Q: What is the target, and where does the binder sit?

A: It is a DUF309 domain-containing protein from Acidianus, possibly just one domain of it. The site is a mostly helical surface where aromatic and aliphatic side chains lie among charged ones. All structures and binding outcomes here come from computer models of the pair, not from measurements.

Q: The target sequence is: MERKIYFYDKEKYFPLIKQFLRERGINVIDVRLCKYMEVDAEGNVEDILGKANFIVDTKNLEEGNFFYLFSEGRFWEAHESLEKIWRTKDGKEKDFQQSLILIATAMLKYCKGEKDIAFKLIMNAREILGKTTNNELLEFLKNIIVQK

The starting design, a 74-residue minibinder, is: MEEEEEELIELLREARRLAEEGGDPDRFFEVVLEAFGVFYRFASAASSSSSSSSRETAISYLLVLVDILEELLR

Backbone model:
Amino acid sequence: MERKIYFYDKEKYFPLIKQFLRERGINVIDVRLCKYMEVDAEGNVEDILGKANFIVDTKNLEEGNFFYLFSEGRFWEAHESLEKIWRTKDGKEKDFQQSLILIATAMLKYCKGEKDIAFKLIMNAREILGKTTNNELLEFLKNIIVQK
Amino acid sequence: MEEEEEELIELLREARRLAEEGGDPDRFFEVVLEAFGVFYRFASAASSSSSSSSRETAISYLLVLVDILEELLR
Repeated sequence: MERKIYFYDKEKYFPLIKQFLRERGINVIDVRLCKYMEVDAEGNVEDILGKANFIVDTKNLEEGNFFYLFSEGRFWEAHESLEKIWRTKDGKEKDFQQSLILIATAMLKYCKGEKDIAFKLIMNAREILGKTTNNELLEFLKNIIVQK
Repeated sequence: MEEEEEELIELLREARRLAEEGGDPDRFFEVVLEAFGVFYRFASAASSSSSSSSRETAISYLLVLVDILEELLR
């Protein structure tokens, strides 16, 4: 079964929804309550929760769309969009990418109600950005937000 | 790009007003996300510009957005 993210309105959320889905045969990886209720799972989630607003196959994640995904509250996807690129970079470019990954991770913690952890992650990201030169930020900004 | 910058400034002002007033964290969250979306459009235009001034301005807005995120999470 392919791992997919099912996006629902936040109002569809209810306490113990993970257990509810698991009892019905869904392999739930996570339920994230950010801008959407995101059901990250393997299995026929729509058979149980009804038609999703949209569905993302985790094998087809878009690269280089960090700020767009972030603006949509799709923080896990924003995080993943840079993970592959981050591992192949060195020096200050890697630091900038790391700061963005920390920001996305902070928002994932925020969605789980872990504000104190999220705050520490944002402070770390801000420190890294403060040490990155404008030229390095300009070059990375050009690379991450240029669309085809 | 000037339209995106004006929209971004308005959203940043709204975010600061919401932070000062408090009591509406969901609206603050929404405004911050919208500001990142407008920033994306502004930065895309600035990154294709020959003007280094436009790109330096985009970096400044990114840093302001991160400061506002810190306030959301405080």

How do they meet?

A: Through the binder's second and third helices. On helix 2, F29, L33, F36, F39 and Y40 cover a patch that includes the target's F67, F70, F75 and Y110. Helix 3 runs along target L137, L129, I122 and F119, with binder D67 forming a salt bridge to target R126. This design is the current lead as the rounds begin.

Q: What does the substitution F36L do?

A: Predicted binding is much weaker. The phenylalanine on helix 2 lies against target F67, F70 and S71. Leucine no longer reaches F67 and the binder shifts, suggesting that this aromatic patch needs the broader ring.

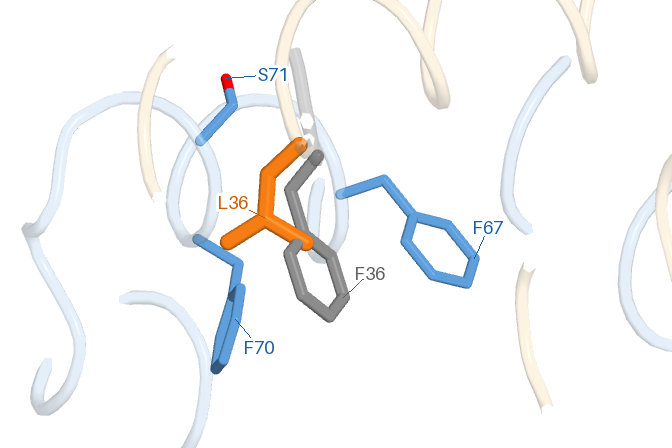
F36L beside target F67, F70 and S71, with the old side chain gray, the new one orange and target residues blue. The close-ups each come from a single predicted structure, whose polar contacts are dashed; the text counts only contacts that most of the models share.

Q: What about E56S/R74Q?

A: The pair ranks higher and becomes the current lead. Position 56, on helix 3, only grazes the target either way. At the binder's tail, R74's backbone hydrogen bond to target K115 gives way to Q74 resting on target F119. Binder I59 also gains a backbone hydrogen bond to target N134. Removing a positive charge near a lysine may help, but neither substitution can be credited alone.

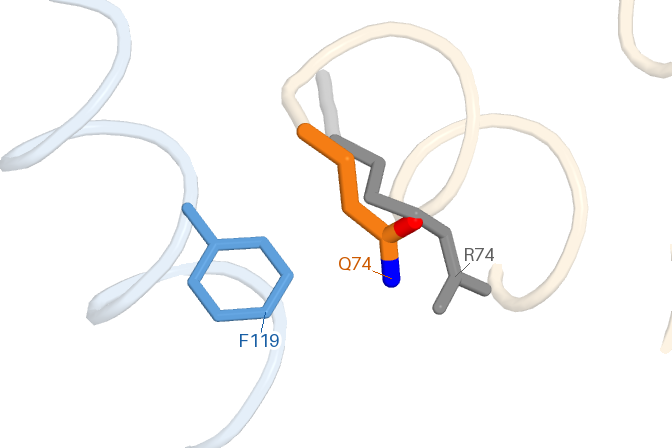
R74Q with target F119.

Q: And Y40N?

A: Predicted binding is about the same, so the current lead stays. Y40, on helix 2, hydrogen-bonds to target N65 and lies against F67, Y68 and L141; asparagine keeps only F67. New contacts elsewhere, such as binder L12 with target I145, may compensate.

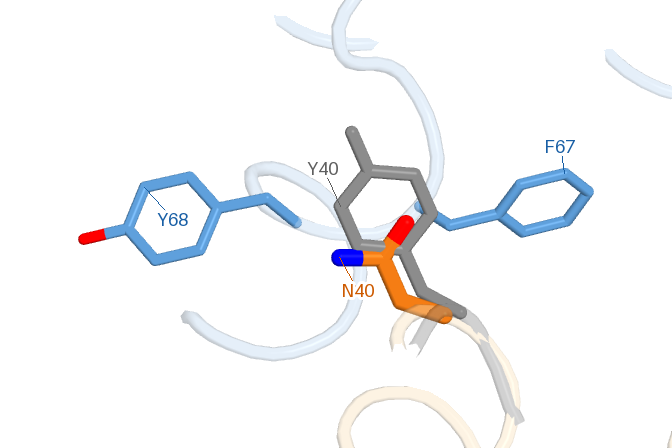
Y40N near target F67 and Y68, with the old binder laid onto the new pose.

Q: How does Y40L compare with the current lead?

A: It ranks far lower. Leucine still touches target N65, F67 and Y68 and reaches I145, but cannot make the hydrogen bond. Asparagine loses that bond too, so the contacts do not explain the difference.

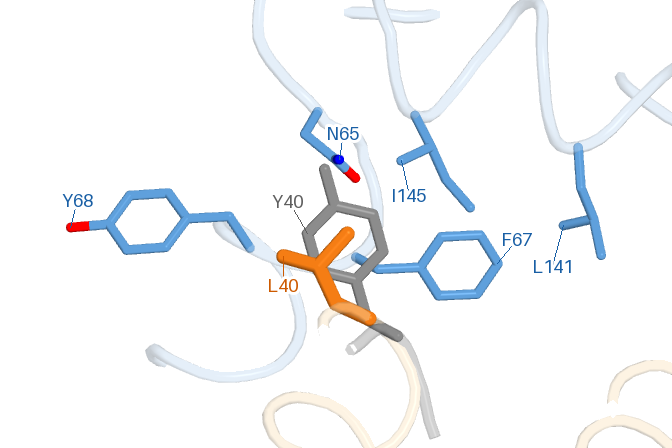
Y40L among target N65, F67, Y68, L141 and I145.

Q: What happens with F29Y/L69G?

A: The model finds it much less likely to bind, and cannot place it reliably. F29 on helix 2 normally nestles among target C34, F75, M107 and Y110, while L69 on helix 3 meets M107 and I122. A hydroxyl could crowd that pocket, and glycine removes packing and tends to loosen helices. Either could be responsible.

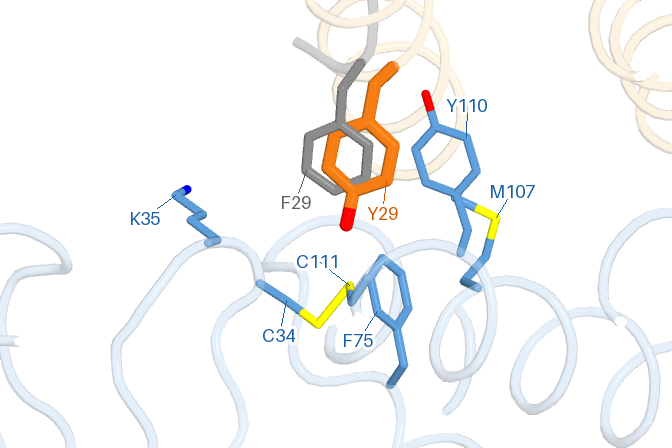
F29Y with target C34, F75, M107 and Y110.

Q: And A43G/L63M?

A: These are predicted to weaken binding greatly. A43 on helix 2 only brushes the target, and glycine makes no lasting contact. On helix 3, M63 keeps leucine's contacts with target R126 and L129 and adds L138, but the binder shifts. Both substitutions add flexibility, which may be the cost.

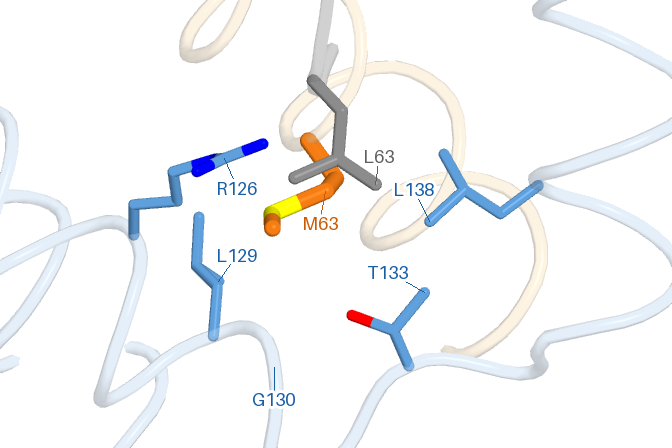
L63M beside target R126, L129 and L138.

Q: What about L63W/L72V?

A: Predicted binding is far weaker. Tryptophan hydrogen-bonds to the backbone of target R126 and extends to T133, L138 and K142, while valine, near the end of helix 3, gives up leucine's contact with target Y110. The binder moves, so the bulky ring may gain its contacts at the expense of the overall fit.

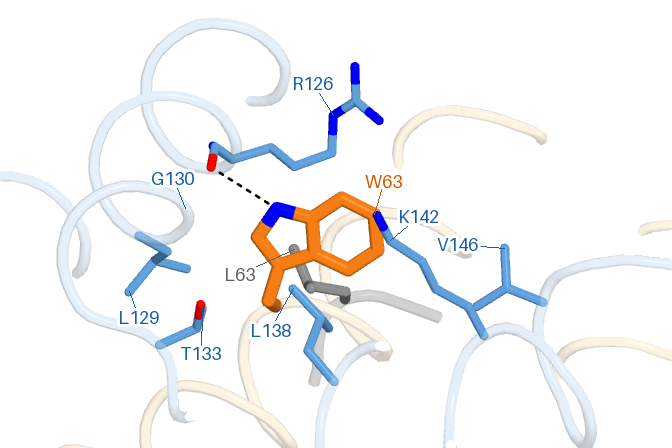
L63W with target R126, L129, T133, L138 and K142.

Q: How does F29Y/L63G fare?

A: It ranks much lower. Y29 keeps target M107 and Y110 but loses C34 and F75, and G63 scarcely touches the target. This fits a pocket that dislikes the hydroxyl, although F29Y again comes with a glycine that could account for the drop.

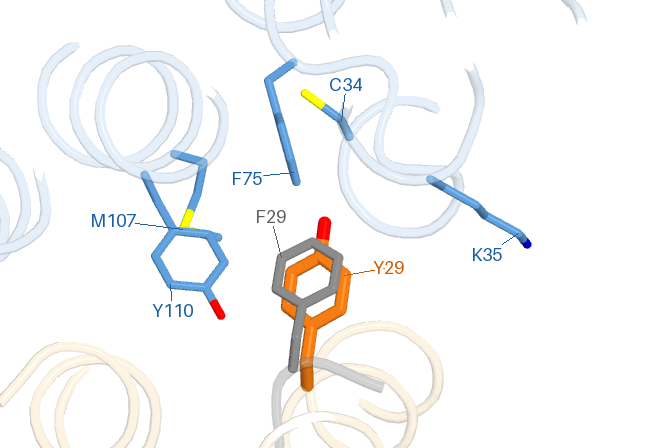
F29Y near target C34, F75, M107 and Y110.

Q: What does L62R do?

A: It makes the design much less likely to bind, by the model, with no dependable placement. L62, on helix 3, sits against target F67, F96 and L129. Those nonpolar neighbors offer no countercharge, so burying an arginine there is probably costly.

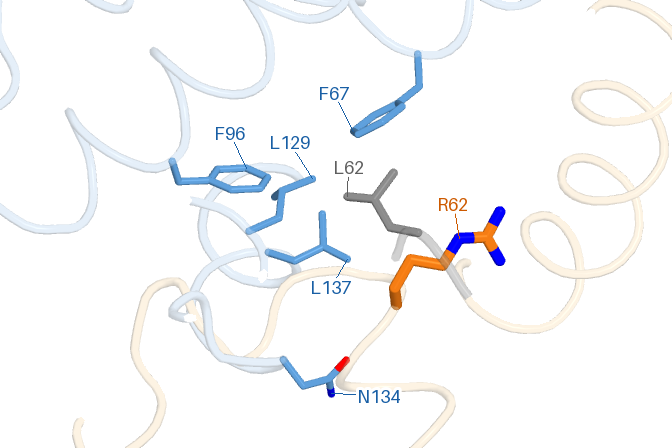
L62R near target F67, F96 and L129, with the variant laid onto the earlier design's pose.

Q: And Y40I?

A: Predicted binding is much weaker. Isoleucine retains only target F67, losing N65, Y68 and L141. Its branched shape is less suited to helices, but leucine does poorly too, so hydrophobic bulk alone seems unable to replace this tyrosine.

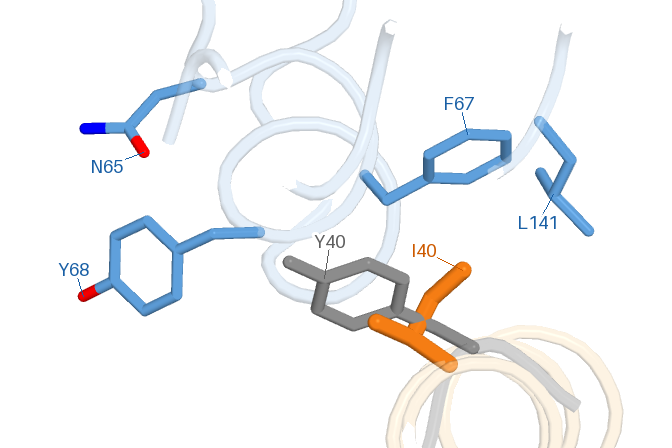
Y40I with target N65, F67, Y68 and L141.

Q: What about A43W/Q74W?

A: The pair ranks lower. W43 reaches target F67 and F96, well beyond alanine's range, and W74 rests on target F119 as glutamine does. Binder F39 loses target L137 and binder I59 loses target N134, so the new bulk may be displacing existing contacts.

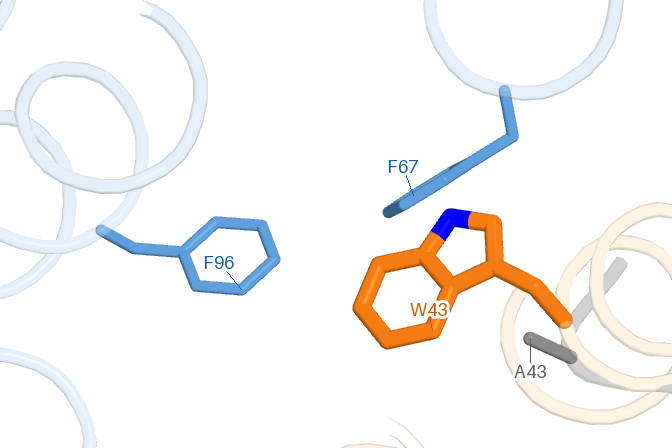
A43W beside target F67 and F96, with the old binder laid onto the new pose.

Q: And F36L/L63T?

A: Together they are predicted to weaken binding sharply. L36 again misses target F67, T63 trades target R126 and L129 for L138, and the binder shifts. F36L alone causes a large drop in the starting design, so the threonine need not be to blame.

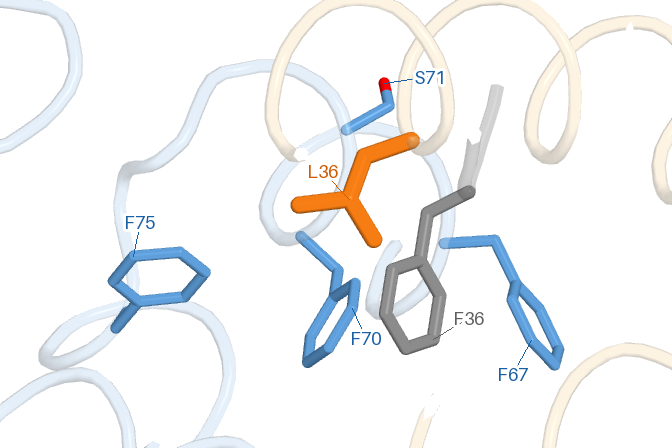
F36L with target F67, F70, S71 and F75.

Q: What happens with F29A/L69M?

A: Binding is far less likely by the model, which settles on no clear arrangement. Alanine would leave the pocket between target F75 and Y110 largely empty, and methionine puts a more flexible chain by target M107 and I122. The lost ring is a plausible cause, though it is not isolated.

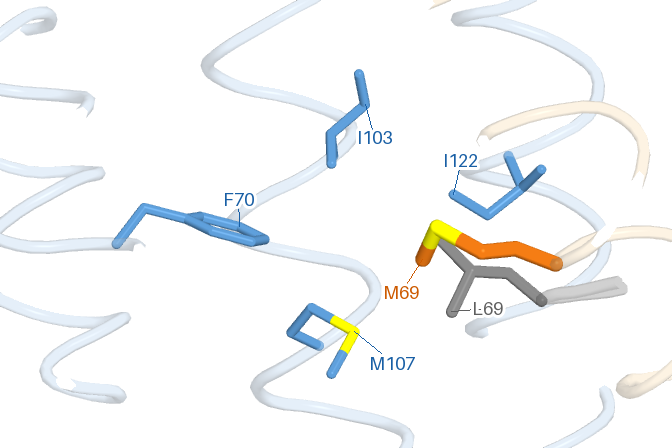
L69M near target F70, I103, M107 and I122.

Q: How about F36Y/E70S?

A: It ranks far lower, and its position on the target is uncertain. Tyrosine adds a hydroxyl where F36 meets target F67 and F70. Serine shortens binder E70, whose side chain lies along target F119 and I122 from helix 3. Either a buried polar group or lost packing could explain it.

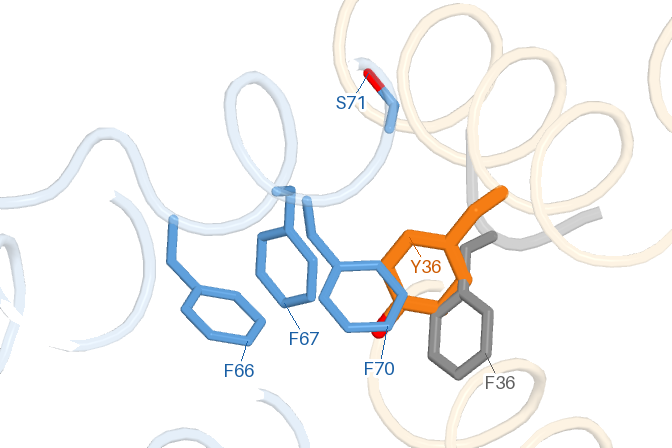
F36Y among target F66, F67, F70 and S71.

Q: What does L72A do?

A: Predicted binding is stronger, and this becomes the current lead, keeping E56S/R74Q. Alanine gives up leucine's contact with target Y110 and only skims K115. Elsewhere, binder F39, A43 and I59 pick up target L141, I145 and L138, respectively. A small, helix-friendly residue may let the binder settle better. The earlier valine is also smaller than leucine, but it favors helices less and comes paired with L63W.

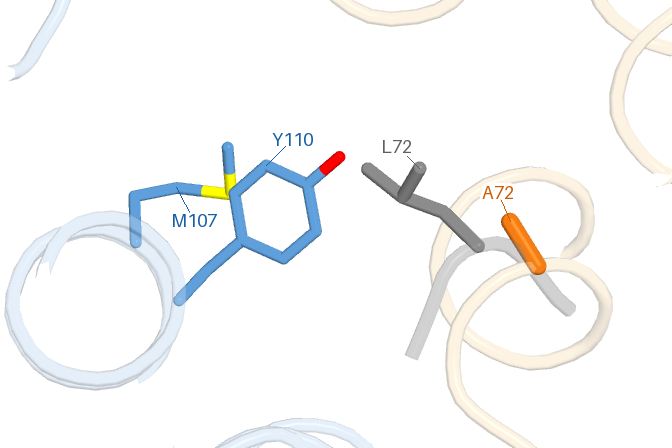
L72A beside target M107 and Y110.

Q: And E70A/A72L?

A: This ranks lower. In the current lead, binder E70 forms a salt bridge with target R126 and lies along F119, I122 and M123; alanine keeps only F119. L72 regains target Y110. Losing the bridge may hurt, but restoring leucine also undoes the previous gain, so E70A's share is unclear.

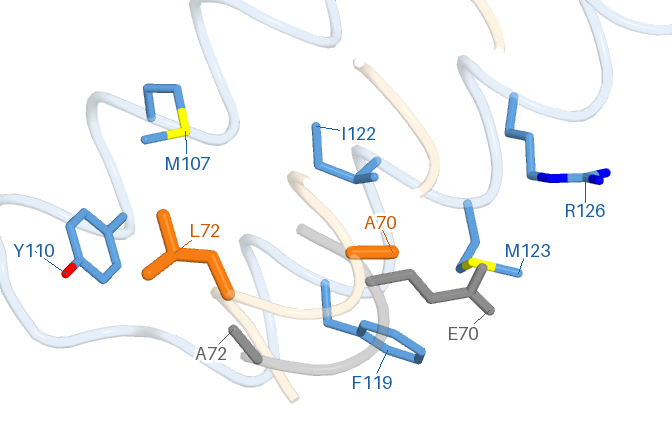
E70A/A72L with target Y110, F119, I122, M123 and R126.

Q: What about R55T?

A: It is predicted to weaken binding considerably. R55, on helix 3, hardly touches target L138, whereas threonine packs against it. Binder F39 loses target L141 and binder Y40 loses target N65. These small changes do not readily explain the drop; threonine's poorer fit in a helix may contribute.

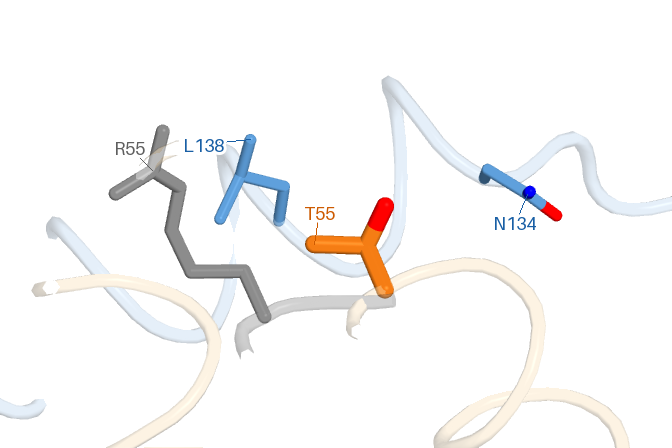
R55T near target N134 and L138.

Q: What does Y40N do now that A72 is present?

A: Predicted binding is weaker. Of tyrosine's neighbors, target N65, F67, Y68 and I145, asparagine keeps only F67. The binder shifts, and its F39 and A43 lose the contacts gained with L72A. A substitution tolerated in one design can thus be costly in a close relative.

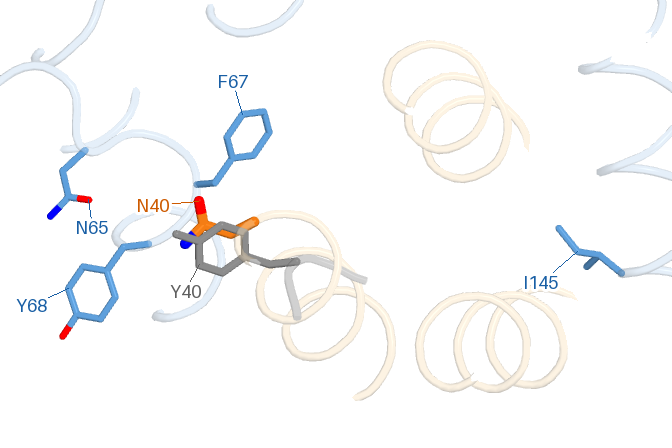
Y40N with target N65, F67, Y68 and I145.

Q: And S47A?

A: The ranking is essentially unchanged, and the current lead stays. On helix 2, serine brushes target K142, I145 and V146, while alanine touches L138. This position at the rim seems to accept either small side chain.

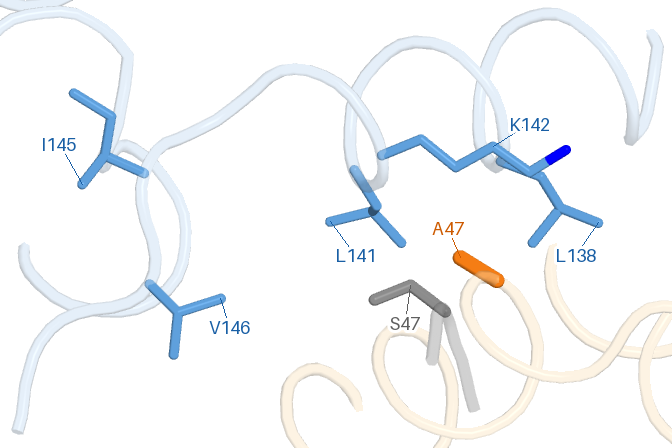
S47A near target L138, K142, I145 and V146.

Q: Which design is best overall?

A: The one carrying E56S/L72A/R74Q, which ranks above the start and has a confidently predicted interface.

Its sequence is: MEEEEEELIELLREARRLAEEGGDPDRFFEVVLEAFGVFYRFASAASSSSSSSSRSTAISYLLVLVDILEEALQ

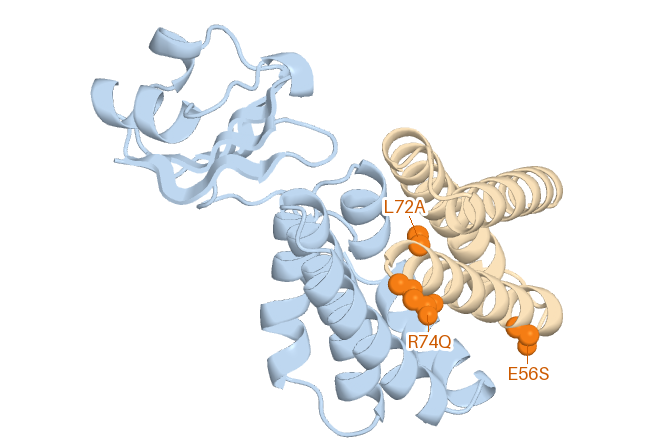
The final complex, with the target pale blue, the binder pale orange and side chains that differ from the start as orange spheres.

Q: What does this target want from a binder?

A: The predictions favor a hydrophobic face spread over two helices. On helix 2, that means phenylalanine at 36 against target F70 and S71, and tyrosine at 40 by target N65, F67 and Y68. F29 fills the pocket by target F75 and Y110, though it is only ever changed in pairs. Binder L33 and F39 add packing but are untested.

On helix 3, the favored design keeps nonpolar L62 against target F96, with I59, L63, L69 and L73 extending the hydrophobic strip and acidic D67 and E70 pairing with target R126. Here the direct evidence is strongest for position 62. At the edges, the predictions favor alanine at 72, arginine over threonine at 55, and S56 together with Q74.

They argue against a positive charge at 62, leucine at 36, and leucine or isoleucine at 40. Pairs that bring glycine into the helices or tryptophan into the interface also rank lower. Extra contacts at one residue are a poor guide: what seems to count is how well both helices sit together on the target.